User: The target is the bacterial toxin RelE: MAKYHVAFLSSAEKELKKLPAQLIARIVPHLENLASNPRPSGCKKLRGGDGEWRIRVGDWRVVYTIDDGKSLVEVTRIRHRSEVYHP

The starting nanobody, numbered sequentially along its chain, is: AVQLQASGGGFVQPGGSLRLSCAASGFTSTIGFMGWFRQAPGKEREFVSYINLLNDKTYYADSVKGRFTISRDNSKNTVYLQMNSLRAEDTATYYCAKSNNLVGSTEESFYDYWGQGTQVTVSS

This is the structural model for those sequences.
Amino acid sequence: MAKYHVAFLSSAEKELKKLPAQLIARIVPHLENLASNPRPSGCKKLRGGDGEWRIRVGDWRVVYTIDDGKSLVEVTRIRHRSEVYHP
Amino acid sequence: AVQLQASGGGFVQPGGSLRLSCAASGFTSTIGFMGWFRQAPGKEREFVSYINLLNDKTYYADSVKGRFTISRDNSKNTVYLQMNSLRAEDTATYYCAKSNNLVGSTEESFYDYWGQGTQVTVSS
């Protein structure tokens, strides 16, 4: 049973929409899982003080924030590992 | 601004069918879900059905399961509710709603945008 709302920043929604349908189908179940477990095995808290977390789906990285007080996960970016996001 | 416009209501005899439409306009996200709620006079608004806008997965209230079918067109800007085997208890104002939440819900609080509604009256 889901305990968090999972939403997208406008920019992250646009990034998701540009992906091939097969990749969207791979990524979405991982995002749905964040509603039940916002800190799944293999997640990483990113440096920089913005409260961002990252999960991996294949060669892709999904960056999100967690607001436990509002029960909200907000996806902020979807990036291919080849894009220099964190060295 | 996002606008949701519900249409297709009307009068129908018990056992009849109606098809409701909900057209979204303005800035419309392709992420989230769209659904239908209904409210009979003097009653609380209740959940009817939703469809996930990314994968078309659907969910129905028990009271309508097997009789109602939610669907959408390829543009993903319009959602339909096919209502078959209508009963008197289906008489209500039907409201469409949209949520930007990736995970679907039967709770009104998960829906960010609401249409004005369309009247369905089932009477012999």

Expert: Every structure and change in binding described here is computed rather than measured.

User: The first step is N101V in CDR3, where the binder's Asn101 has no known contacts because the starting pose is uncertain. Could it weaken the interaction with the target?

Expert: Yes, it is predicted to weaken it, so the starting design stays. The variant has no reliable pose either, which leaves no contacts to explain the loss.

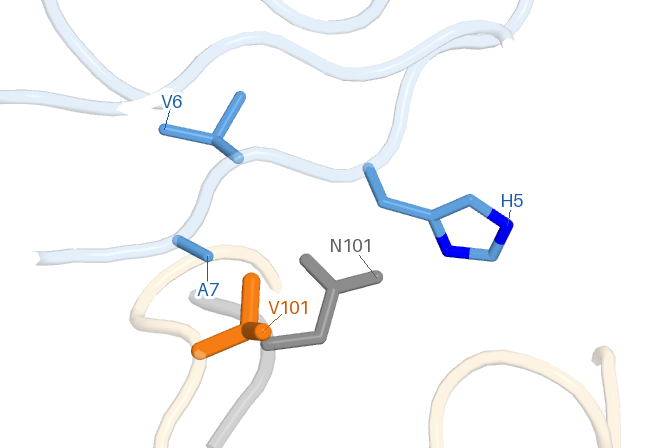
N101V is shown with the old side chain in gray, the new one in orange, and target residues His5, Val6 and Ala7 in blue. Throughout, dashed lines are the polar contacts of just the one model drawn; the text counts only contacts that most of the models share.

User: The binder's Ile31, in CDR1, likewise has no established partners. Hypothetically, would I31H make binding worse or better?

Expert: Worse, by prediction, and the swap is dropped. The nanobody still cannot be placed with confidence, so the cause is unclear.

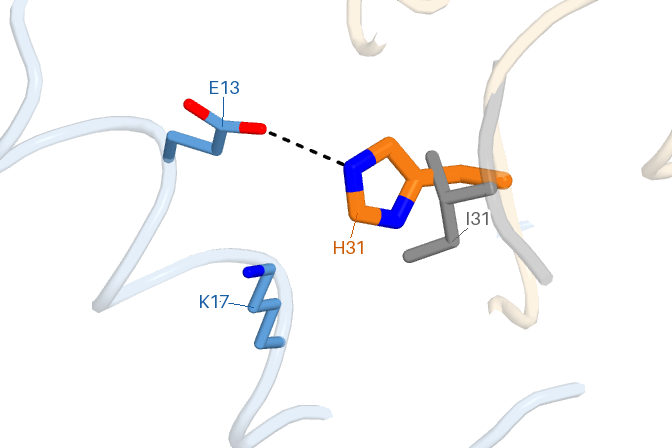
I31H is shown near target Glu13 and Lys17, with the old binder laid onto the new pose.

User: N101S returns to the binder's Asn101, whose contacts remain unknown. Before I put it on the order sheet, does it hurt binding?

Expert: No, it is predicted to help, and this becomes the best design so far. A credible pose emerges, with the binder's Ser101 resting against target His5 and hydrogen bonding to the backbone of target Val6. A small hydroxyl side chain probably fits close to this strand, where asparagine may be too long and valine cannot make the bond.

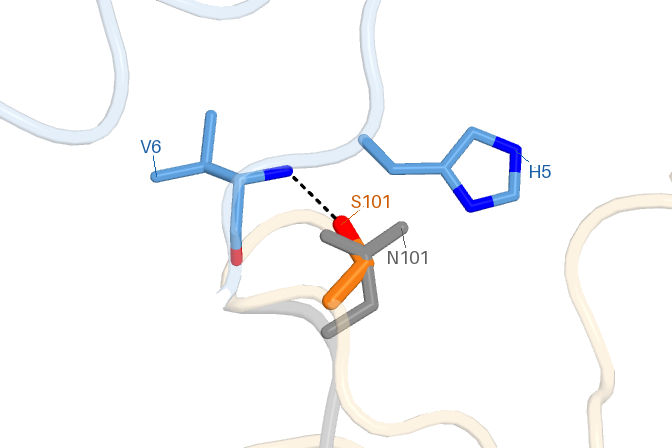
N101S is shown with target His5 and Val6.

User: In that design, CDR2's Leu54 only grazes target Val28. Does the L54V variant hold on as well as before?

Expert: No, its modelled hold is far weaker, so Leu54 stays. The pose becomes uncertain. So light a contact hardly explains so large a loss, though valine's branching near the backbone might disturb the loop.

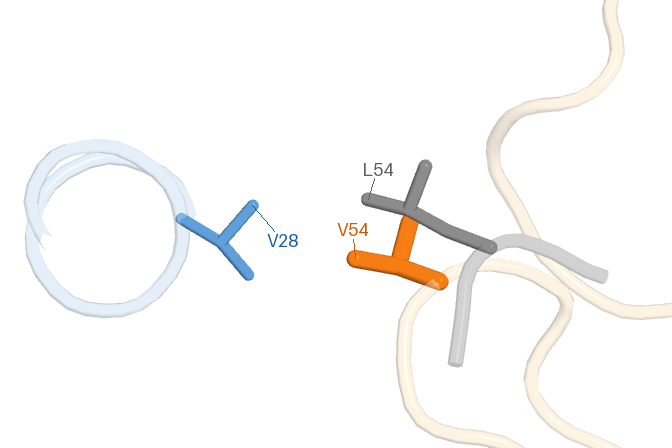
L54V is shown with target Val28.

User: In CDR3, Ser109 brushes target His5 and Phe110 lies against it. Could S109A together with F110L weaken the interaction?

Expert: Yes, the prediction is a large weakening, and neither swap is kept. No dependable pose remains. Losing an aromatic ring beside the target's histidine is a plausible cause, but this step cannot separate the two swaps.

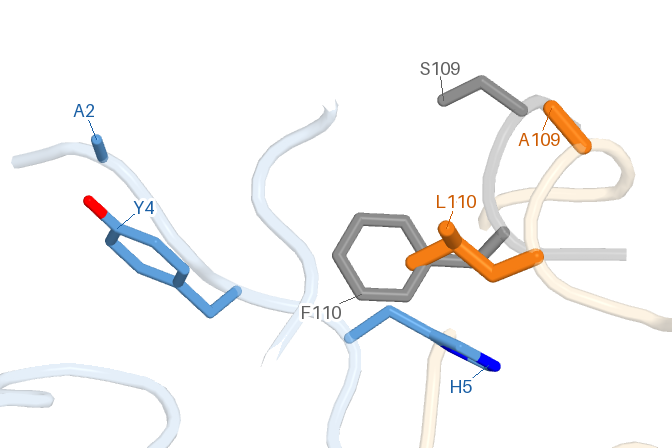
F110L and S109A are shown with target Ala2, Tyr4 and His5.

User: The binder's Ile31 sits against target Phe8 and Glu13, and its Val103, in CDR3, against target Glu32 and Ala35. Would I31V with V103R make binding worse or better?

Expert: Far worse in the predictions, so both are discarded. The binder loses its well-defined placement. Valine may leave a gap at position 31, or arginine may be too bulky at 103 despite the nearby acidic group, and both could contribute.

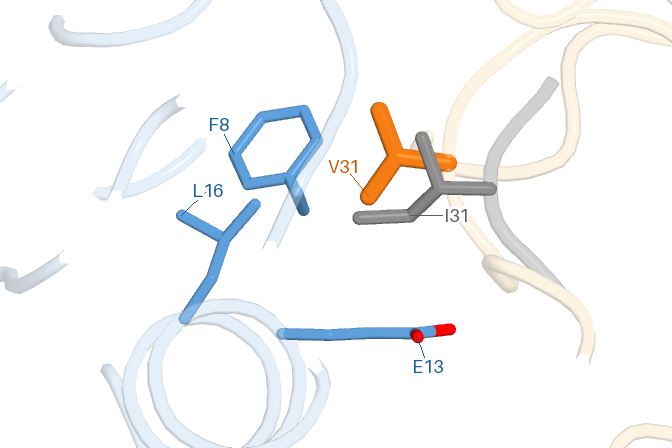
I31V is shown with target Phe8, Glu13 and Leu16.

User: CDR1's Ser29 hydrogen bonds to target Glu13. Before I order S29T, does it hurt binding?

Expert: Yes, predicted binding suffers badly, and Ser29 stays. The variant has no trustworthy pose. Threonine keeps the hydroxyl, so its extra methyl may crowd the loop or turn that hydroxyl away from the target's glutamate.

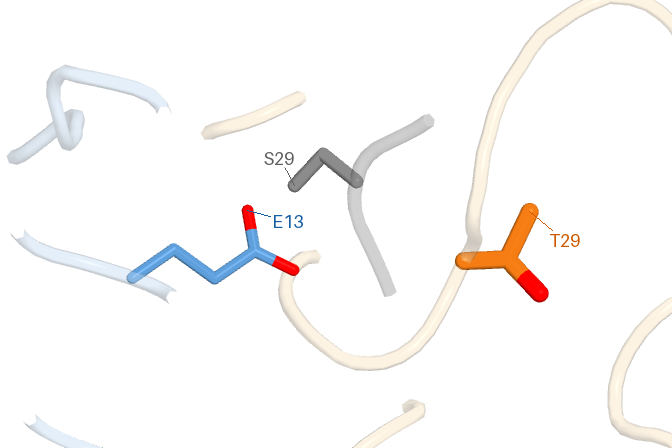
S29T is shown with target Glu13, with the variant laid onto the earlier design's pose.

User: CDR2's Asn55 makes no consistent contact with the target. Does the N55T variant still hold on as well?

Expert: Yes, and it is expected to hold better, so N55T joins N101S in the best design so far. The binder's Thr55 lightly touches target Val28. Its methyl may suit that nonpolar side chain, although so faint a contact is only a partial explanation.

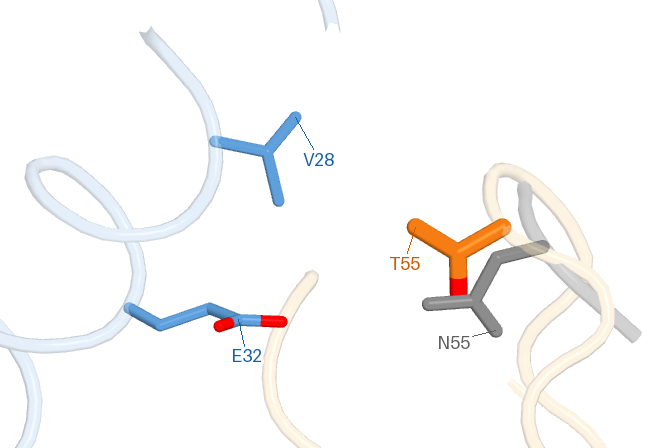
N55T is shown with target Val28 and Glu32.

User: CDR1's Thr30 hydrogen bonds to target Glu13 and Lys17, and its backbone also bonds to that glutamate. Could T30S weaken the interaction?

Expert: Unlikely; computed binding stays similar, and Thr30 is retained. Serine makes the same hydrogen bonds, which suggests that the hydroxyl and backbone do the work here while the methyl adds little.

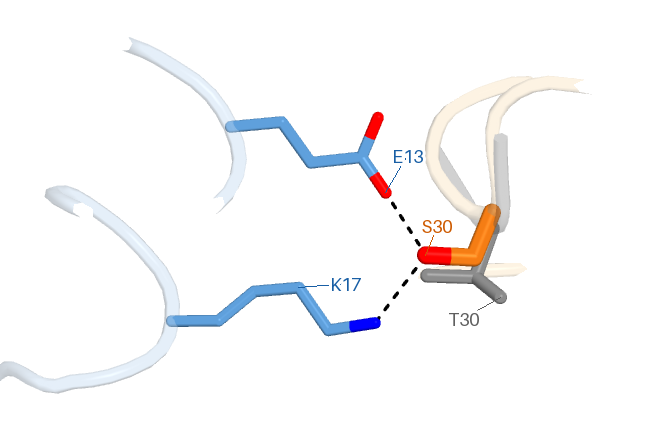
T30S is shown with target Glu13 and Lys17.

User: CDR3's Leu102 pairs backbone to backbone with target Val6 and nestles among target Val6, Phe8, Leu31 and Glu32. Hypothetically, would L102I make binding worse or better?

Expert: Neither, according to the predictions, so Leu102 stays. Isoleucine keeps the backbone hydrogen bond and the nonpolar partners but loses target Glu32. Elsewhere, binder Leu54 now meets target Ile24, and binder Val103 meets target Val6. This hydrophobic patch between strand and helix seems to accept either shape.

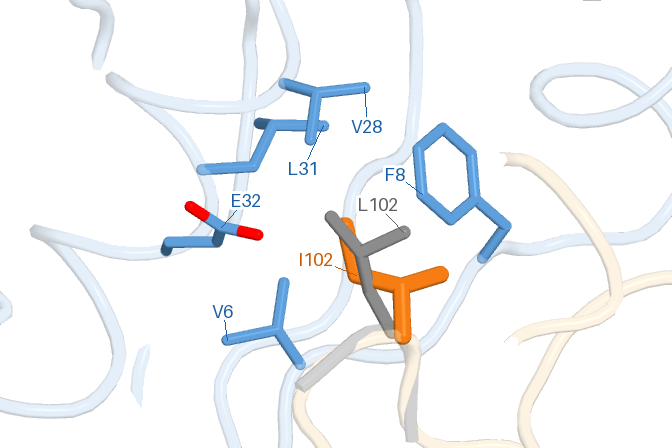
L102I is shown with target Val6, Phe8, Val28, Leu31 and Glu32.

User: CDR1's Phe33 has no lasting target contact, while the binder's Phe110 now lies against target Ala2, Tyr4 and His5. Before I put F33V with F110W on the order sheet, does the pair hurt binding?

Expert: No, it is predicted to help greatly, and both swaps enter the best design so far. The binder's Trp110 covers target Lys3, Tyr4 and His5, and its backbone hydrogen bonds to that histidine. The broader ring may fit this stretch better. Binder Val33 still makes no stable contact, but it could act indirectly, so this step alone cannot assign the credit.

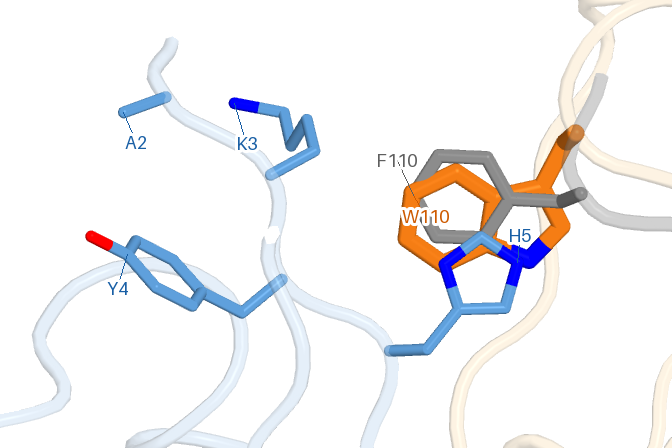
F110W is shown with target Ala2, Lys3, Tyr4 and His5.

User: In this new background, the binder's Thr30 still bonds to target Glu13 and Lys17. Does a T30S variant hold on as well as before?

Expert: Yes, just as well in the predictions, and the best design so far is unchanged. Serine again preserves the side-chain and backbone hydrogen bonds, so the methyl appears dispensable here too.

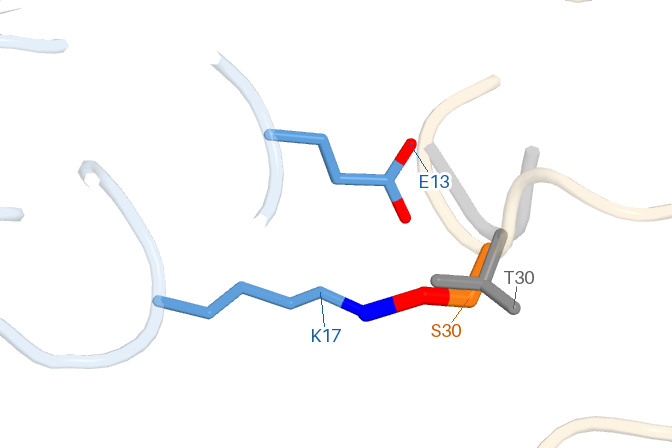
T30S is shown beside target Glu13 and Lys17.

User: The binder's Trp110 spans target Lys3, Tyr4 and His5, with its backbone bonded to the histidine. Could W110L weaken the interaction?

Expert: Yes, it is expected to weaken it sharply, so Trp110 stays. Leucine reaches only target His5, and the backbone hydrogen bond disappears. Because this swap comes alone, it shows that the position matters, probably because a smaller aliphatic side chain cannot cover what the flat indole does.

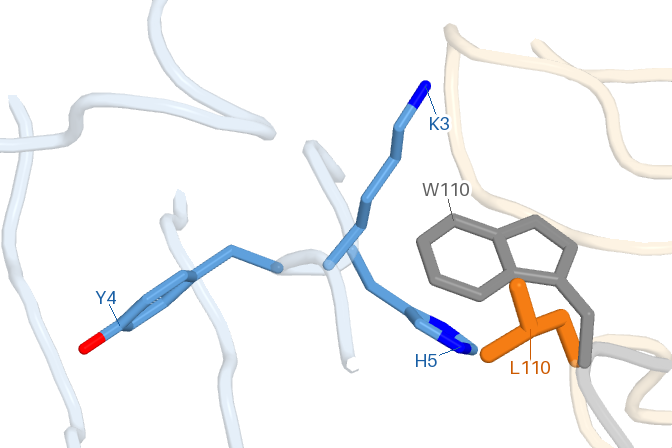
W110L is shown with target Lys3, Tyr4 and His5.

User: The binder's Ile31 contacts target Phe8 and Glu13, and its Trp110 has the partners just described. Would I31F with W110F make binding worse or better?

Expert: Much worse, as modelled, and neither is carried forward. Binder Phe31 adds target Leu16 and Lys17 to its contacts, while binder Phe110 keeps target Tyr4 and His5 but loses Lys3 and the backbone bond. Binder Thr55 also settles against target Val28, and binder Leu102 leaves target Glu32. The smaller ring at 110, crowding at 31, or both may outweigh the added contacts.

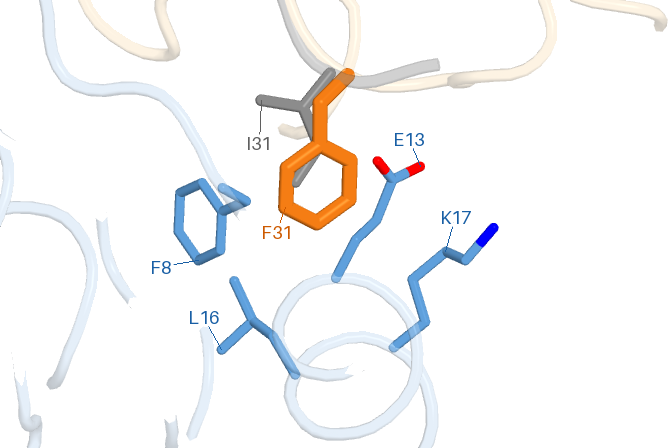
I31F is shown with target Phe8, Glu13, Leu16 and Lys17.

User: The binder's Val103 rests on target Glu32 and Ala35. Before I order V103A, tell me: does it hurt binding?

Expert: Yes, computed binding suffers, so Val103 stays. Alanine only skims those same residues, and is probably too short to fill the space against the target's helix.

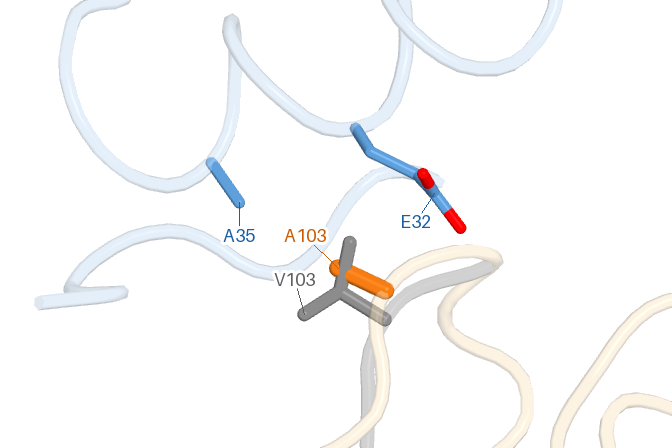
V103A is shown with target Glu32 and Ala35.

User: The binder's Thr30 bonds to target Glu13 and Lys17, whereas CDR2's Lys57 has no regular partner on the target. Does a variant with T30S and K57R hold on as well?

Expert: Yes, its predicted hold is about the same, and neither swap is adopted. Serine keeps the hydrogen bonds, and binder Arg57 forms a salt bridge with target Glu32. The bridge brings no evident gain, perhaps because pairing the charges only just repays the cost of taking them out of water.

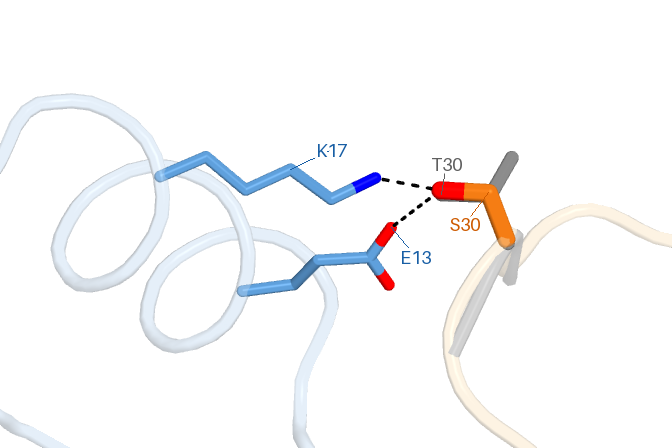
T30S is shown with target residues Glu13 and Lys17.

User: The binder's Ile31 lies against target Phe8 and Glu13. Could I31P weaken the interaction?

Expert: Yes, a large weakening is predicted, and Ile31 stays. The pose is no longer reliable. Proline restricts the backbone and lacks an amide hydrogen, so it may distort the stretch of CDR1 that faces target Glu13.

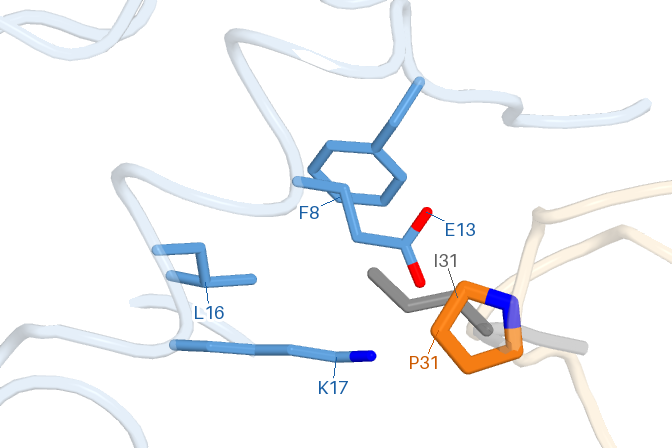
I31P is shown with target Phe8, Glu13, Leu16 and Lys17.

User: Which design comes out best overall?

Expert: The one carrying F33V, N55T, N101S and F110W. It is predicted to bind far better than the start, with a confidently modelled interface. Its sequence is: AVQLQASGGGFVQPGGSLRLSCAASGFTSTIGVMGWFRQAPGKEREFVSYINLLTDKTYYADSVKGRFTISRDNSKNTVYLQMNSLRAEDTATYYCAKSNSLVGSTEESWYDYWGQGTQVTVSS

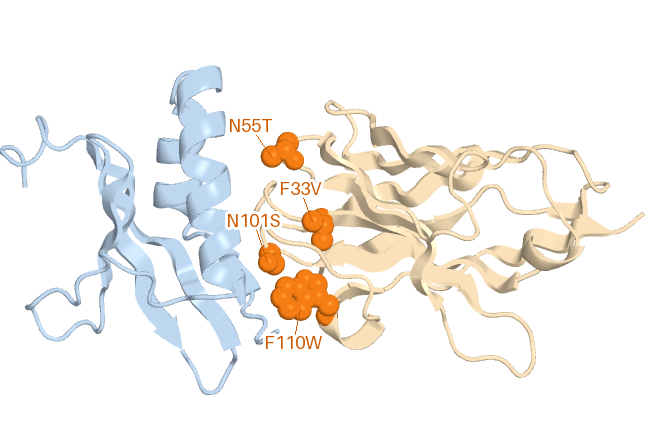
The whole final complex is shown with the target in pale blue, the binder in pale orange, and side chains that differ from the start as orange spheres.

User: What does this target want from a binder?

Expert: The predictions favor a CDR3 that lies along the target's strand at His5 and Val6. On the binder, that means a small hydroxyl at 101 to bond to the strand's backbone, and leucine or isoleucine at 102 for the patch formed by target Val6, Phe8 and Leu31. Valine suits binder position 103, against target Glu32 and Ala35, and tryptophan suits 110, across target Lys3, Tyr4 and His5.

In CDR1, they favor serine at 29 for target Glu13, threonine or serine at 30 for target Glu13 and Lys17, and isoleucine at 31 against target Phe8. CDR2 contributes little direct contact, yet does better with Leu54 and Thr55.

The predictions argue against asparagine or valine at binder position 101, alanine at 103, leucine at 110, and histidine or proline at 31. Even the conservative swaps S29T and L54V fare badly, and an added contact or salt bridge does not guarantee better predicted binding.